An exposed patch of aromatic side chains ringed by lysines and arginines poses two chemical problems: a binder must cover the nonpolar center while accommodating the positive rim. Such was the site on this target, a CSD domain-containing protein from Enterocloster.

Target sequence: MKGTVKWFISQKGYGFITGEDKKDYFFHYSQIRMKGCKGLLKGDRVYFEVSEPDKSNRVQALNVEPVLTLAMVTDELAKEGLHPKRIRDKGVHGWYVVNESEIPVVDKKMDLMELAAYAGFSINEE

Starting minibinder, 81 residues: NEENEDQEEEAKEEAAEKFSKLSPSLKRLLLEAFILLYGGKAGNNPSIVFDFMVMTIYFSPDPKDLEILLKMIIEEKRAQQ

Structure prediction before any mutation:
């Protein structure tokens, strides 16, 4: 199933994914299929499997595979000496793509999907 | 860092909102289950309180499933006393 990370708290090692069925699924960091330090951010796109229900009818996300994440986009931009610079204004959130001197290379504030498209990732419509 | 702090704050705000919308009977079951699991003074530890709220309210958003979960916890812990 496809999903989008709702939130993940790295110091606790768990979070929730909103699935394509609009349900929220708990996941533990051990289920994240990535190399290195396991972590995800709100808005990261993943694939995951739903567990069997427990005695209280709870299910969780298993085998969480990152599909499109801020980390992936950041790594791709870094190949060109670029990185996303976060803008933290009340009511306005996003990133600029900046060079090594912290100068925007595009006069546009972007969300994650726009960053991904700029970095050369394909945006699937499914 | 900053991304992790933002996610944590949003999760705390959502947990508090979900708790406030619970019926008085479910709030009482939550408090009873919490005390049986962690003891009387654990309510002074915000991290334990948050983890409990997530593992109950977030994990069981349907009030019927939440009630089943809380009653199972209470029954199991009372049998140990």

All structures and outcomes below were predicted by computer, and none was checked experimentally.

Initially, the binder's helix 4 lay across target W7, Y14, F16 and F26, its acidic helix 1 met target K6, K42 and R88, and helix 5 rested on the loop around target S56. Each candidate was made from the best design so far, called the reference, and compared with it.

## Candidate 1: E8Q

Relative to the reference, E8Q greatly weakened the predicted association. Binder E8, in helix 1, had rested against target I9, but with glutamine no reliable complex emerged. The two side chains are similar in size, suggesting that charge mattered, although the nonpolar contact did not explain why.

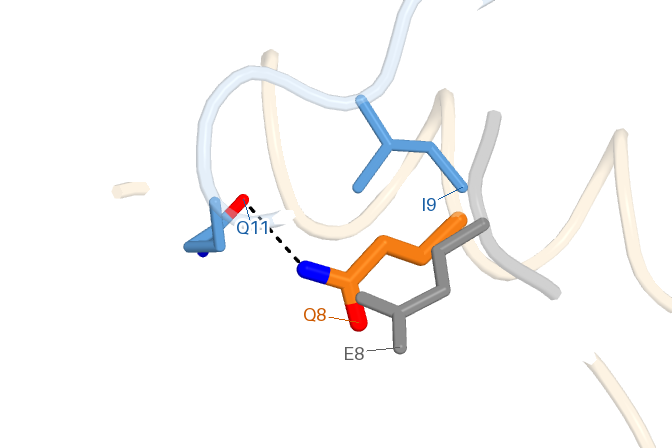
E8Q beside target I9 and Q11, with the old side chain gray, the new one orange and target residues blue. Each close-up shows one of several predicted models, with close polar atoms joined by dashes; some don't hold up in repeat predictions, and the text doesn't count them.

## Candidate 2: F59I

The F59I variant was predicted to be a weaker binder than the reference. Like phenylalanine, isoleucine touched target F26 and R58, and its helix 4 neighbors even gained contacts. Its branch near the backbone may have suited the helix poorly.

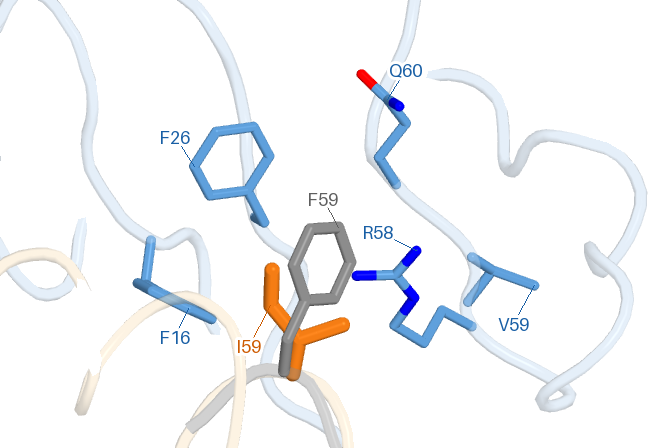
F59I with target F16, F26 and R58.

## Candidate 3: Y58L

With Y58L, the binder was expected to associate more readily, and it became the reference. Tyrosine in helix 4 had contacted target W7 and F16; leucine kept F16, while binder F50, F59 and D65 gained contacts with target Y14, Q60 and N57, respectively. The smaller side chain perhaps let the binder settle more closely.

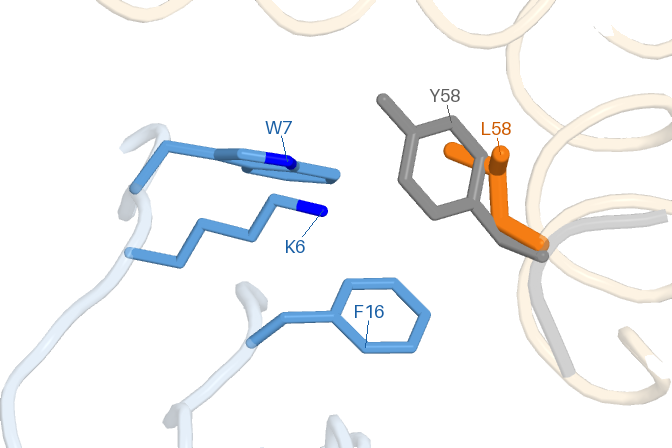
Y58L near target K6, W7 and F16.

## Candidate 4: V54I/L58I/D65Q

Together, V54I/L58I/D65Q sharply weakened the modeled association. Both isoleucines kept their aromatic partners, but Q65 lost aspartate's hydrogen bond to target N57, and binder I68 and L69 left target S56. Helix 5 appeared to loosen, though no single mutation could be blamed.

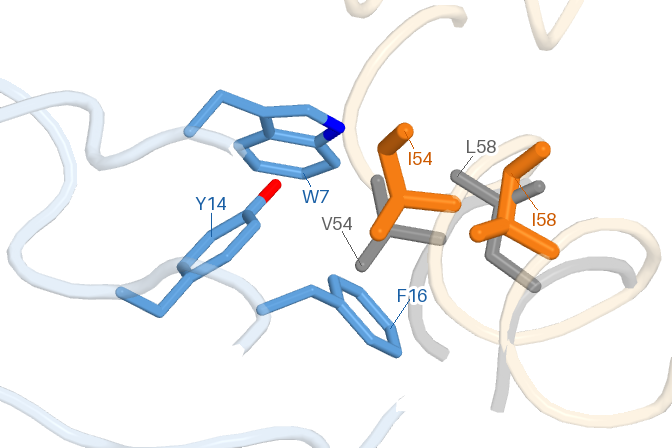
V54I/L58I against target W7, Y14 and F16.

## Candidate 5: E2H/E3D/E14D

The E2H/E3D/E14D variant differed little from the reference in predicted binding and was not retained. In helix 1, position 2 gave up its salt bridge to target R88, D3 formed one with target R86, and D14 kept the bridge to target K6 while hydrogen bonding to W7. Losses and gains may have balanced.

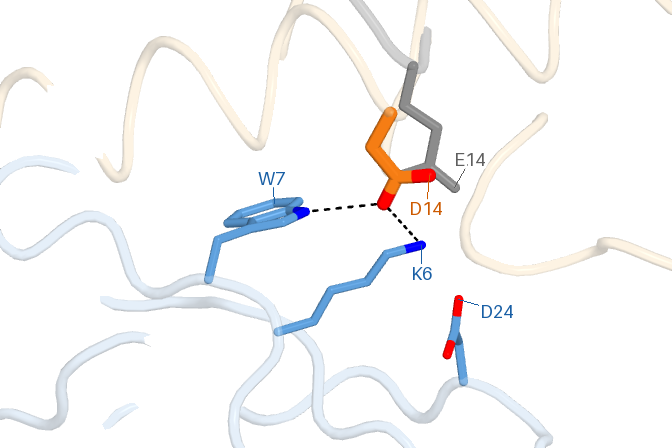
E14D among target K6, W7 and D24.

## Candidate 6: E8D

The binder carrying E8D was expected to associate far less readily. Aspartate preserved the charge but, being one methylene shorter, only grazed target I9, and distant contacts with target F16, S56 and N57 were lost. Taken with E8Q, this suggested that both reach and charge mattered.

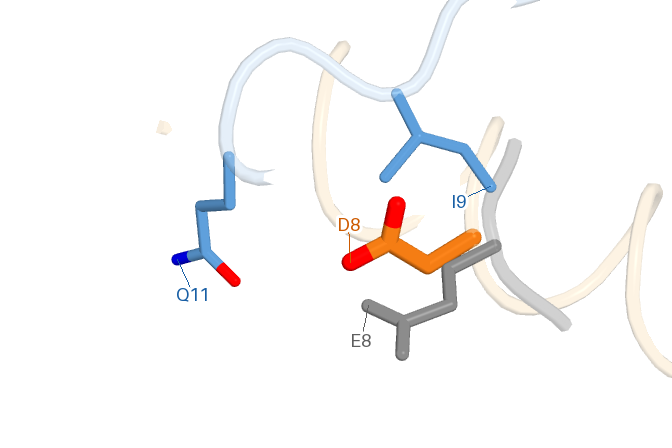
E8D beside target I9 and Q11.

## Candidate 7: V54E

V54E severely weakened the computed association. Valine in helix 4 had nestled among target W7, Y14 and F16, whereas the variant could not be placed with confidence. Burying a carboxylate among these rings probably cost too much in lost hydration.

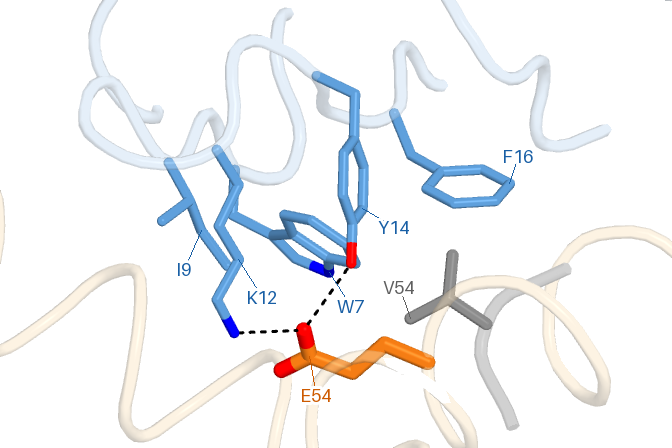
V54E among target W7, Y14 and F16.

## Candidate 8: S47D

The S47D variant was predicted to bind about as well as the reference, which stayed in place. A hydrogen bond from helix 4 to target K12 became a salt bridge. Water competes for exposed charges, which may explain why pairing them added little.

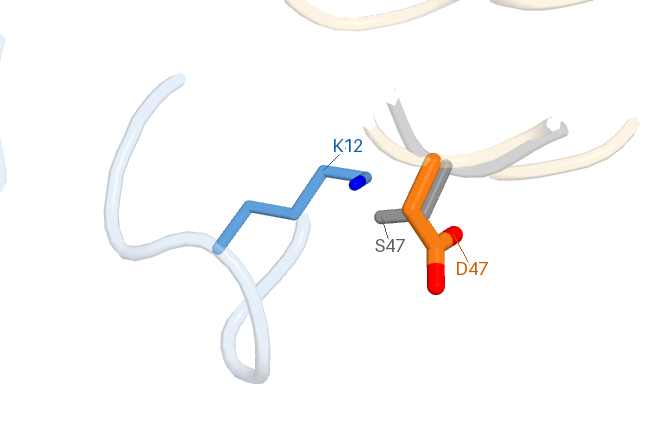
S47D next to target K12.

## Candidate 9: Q7M/L58A/L69I

With Q7M/L58A/L69I, predicted association was much poorer, and no dependable arrangement was found. Binder Q7 had hydrogen bonded to the target backbone at F8 and K42, a role methionine cannot fill. Binder L58 had covered target F16, and L69 had met target S56 and R58. Any of the mutations could have contributed.

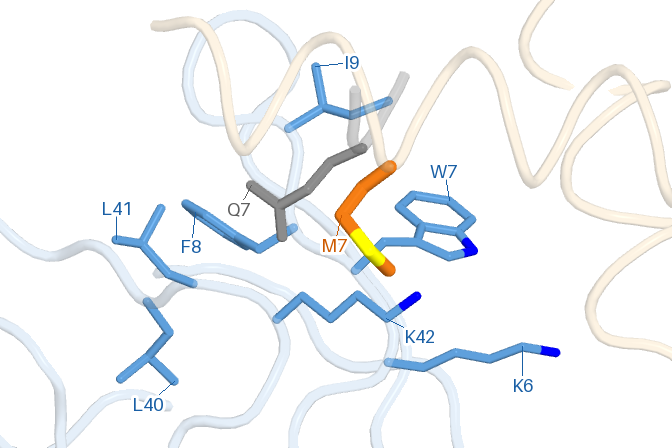
Q7M, overlaid on the earlier design's pose, near target W7, F8 and K42.

## Candidate 10: F59L

F59L left the modeled association essentially unaltered and was not kept. Leucine maintained contact with target F26 and R58 and exchanged Q60 for F16. An aromatic ring thus seemed dispensable, and the contrast with isoleucine pointed to side-chain shape.

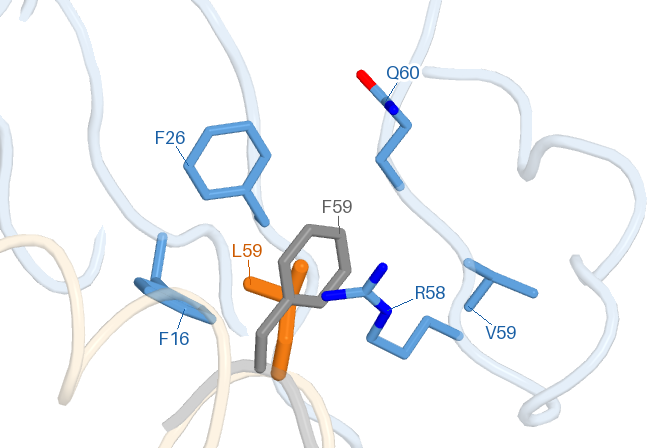
F59L with target F16, F26, R58 and Q60.

## Candidate 11: V54F

The V54F variant was predicted to be a far weaker binder. Phenylalanine retained valine's partners and also reached target G15 and F26, so its contacts alone did not explain the decline. The ring may have been too bulky for this central position.

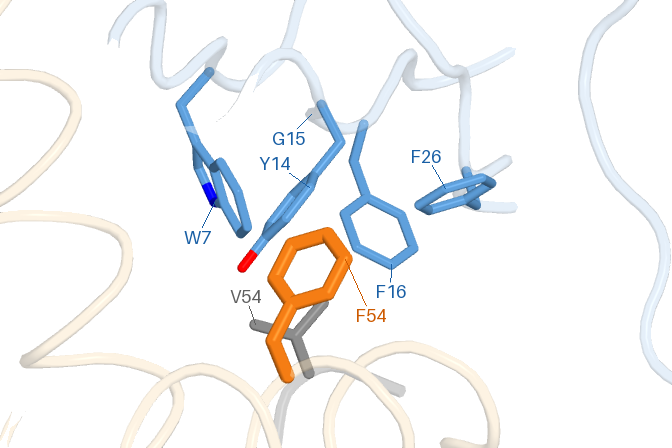
V54F among target W7, Y14, G15, F16 and F26.

## Candidate 12: D6E

The D6E binder was expected to associate about as readily as the reference and was not adopted. The longer acid in helix 1 paired with target R86 as well as R88, but an extra salt bridge at this edge apparently offered little.

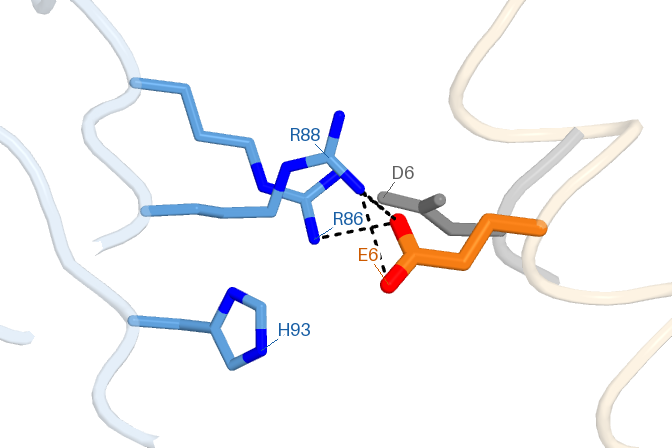
D6E near target R86, R88 and H93.

## Candidate 13: N4D/E10Q/S60E

N4D/E10Q/S60E weakened the predicted association. Binder D4 gained hydrogen bonds to target S10 and Q11, and E60 leaned on target R58. However, target K42 lost both its salt bridge to binder position 10 and its packing with binder Q7. Those losses may have dominated, but the mutations were not tested separately.

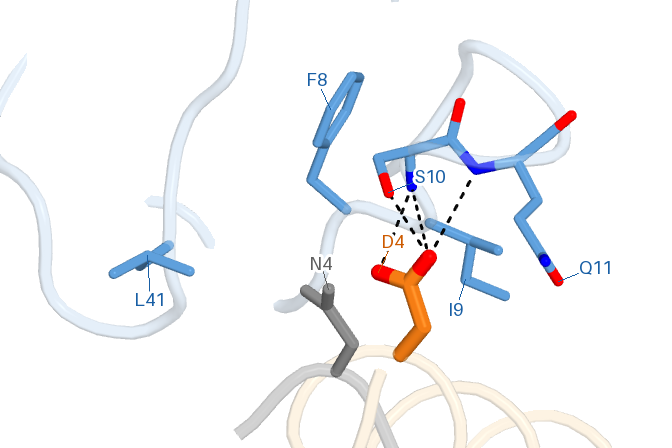
N4D beside target I9, S10 and Q11.

## Candidate 14: D6N

The D6N variant roughly matched the reference in computed binding and was not carried forward. Asparagine lost the salt bridge to target R88 and merely brushed R86. As with D6E, charge pairing here seemed to contribute little.

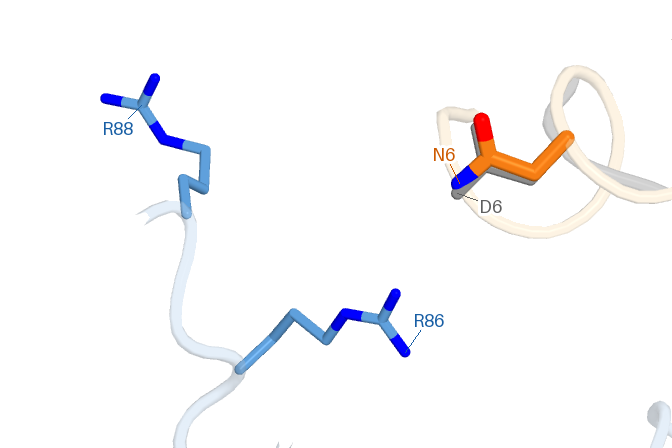
D6N near target R86 and R88.

## Candidate 15: F59R

With F59R, the binder was predicted to associate more readily, and it became the reference. Arginine still lay against target F26 and R58, despite the latter's like charge, while binder E14, D51 and M55 added contacts with target W7, K12 and Y14, respectively. Its flexible stem plausibly supplied packing while its charged tip stayed hydrated.

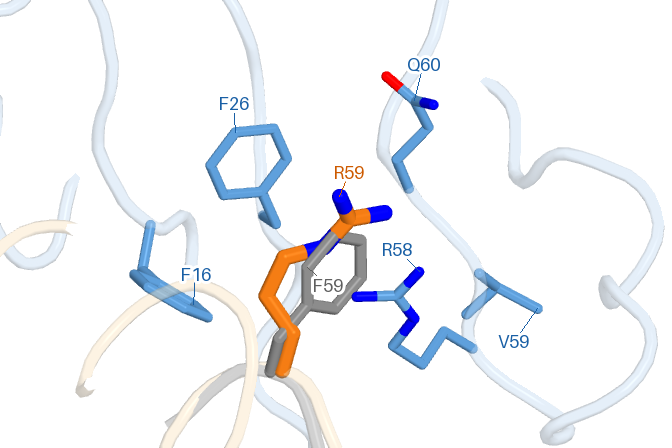
F59R with target F26, R58 and Q60.

## Candidate 16: A15V/L37S/D62S

A15V/L37S/D62S strengthened the modeled association and was carried forward. These positions, in helix 1, helix 2 and a loop, made no persistent target contact before or after mutation, although binder E10 now touched target W7. The effect was presumably indirect and could not be assigned to one mutation.

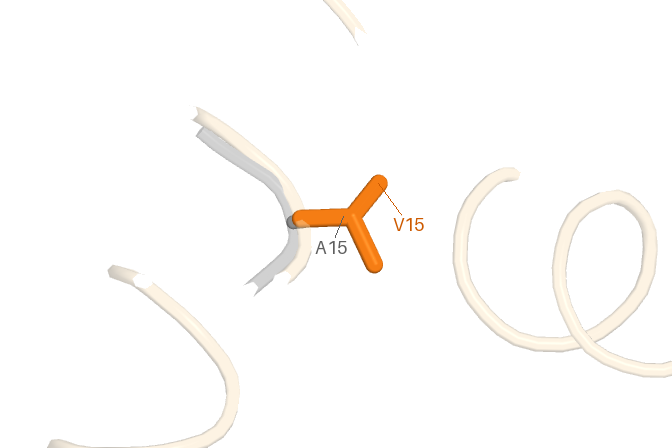
A15V, with no target residue close enough to be drawn.

## Candidate 17: P61Y

The P61Y variant was predicted to be a much weaker binder and was discarded. Proline had rested against target N57; with tyrosine, the binder's placement became uncertain. Proline's rigidity may have shaped the loop between helices 4 and 5, or tyrosine may have lacked room.

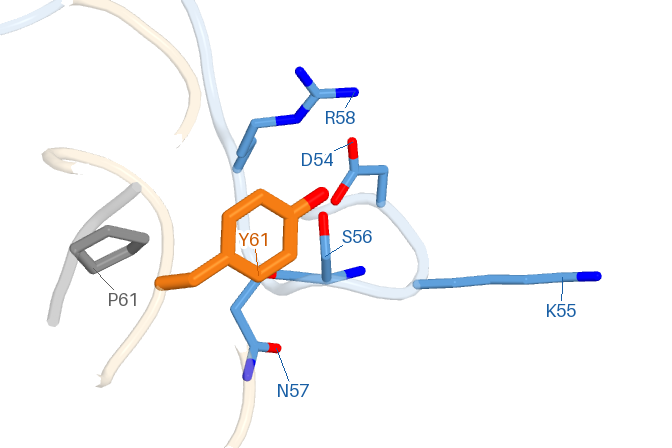
P61Y, overlaid on the earlier design's pose, near target S56, N57 and R58.

## The resulting design

The best design overall carried A15V/L37S/Y58L/F59R/D62S. It was predicted to bind far better than the start, with a confidently modeled interface.

Final sequence: NEENEDQEEEAKEEVAEKFSKLSPSLKRLLLEAFILSYGGKAGNNPSIVFDFMVMTILRSPSPKDLEILLKMIIEEKRAQQ

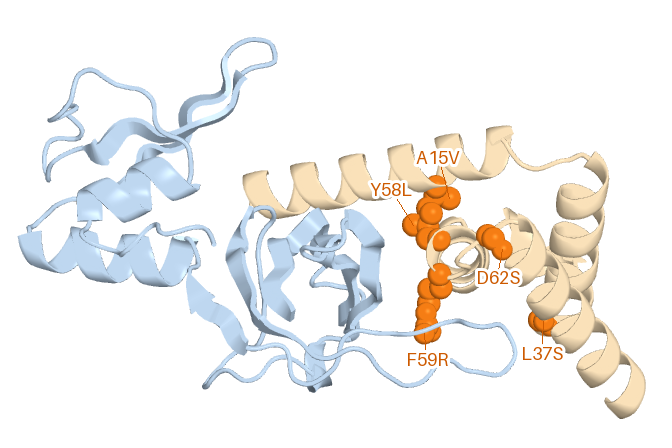
The final complex, with the target pale blue, the binder pale orange and side chains differing from the start as orange spheres.

The predictions favored modestly sized nonpolar side chains over the target's aromatic center: valine at binder position 54, rather than an acid or a large ring, and leucine rather than tyrosine at 58. At binder position 59, facing target F26 and R58, arginine did best, leucine matched phenylalanine, and isoleucine fared worse.

Around the rim, the favored binder kept glutamate at position 8 against target I9 and proline at 61 against target N57. It also preserved Q7's hydrogen bonds to the target backbone, E10's salt bridge to target K42 and D65's hydrogen bond to target N57, although these residues were changed only in combinations. Binder positions 6 and 47 tolerated the polar alternatives tried. Above all, the predictions argued against charging or crowding the center, shortening or neutralizing binder E8, and assuming that more contacts would mean tighter binding.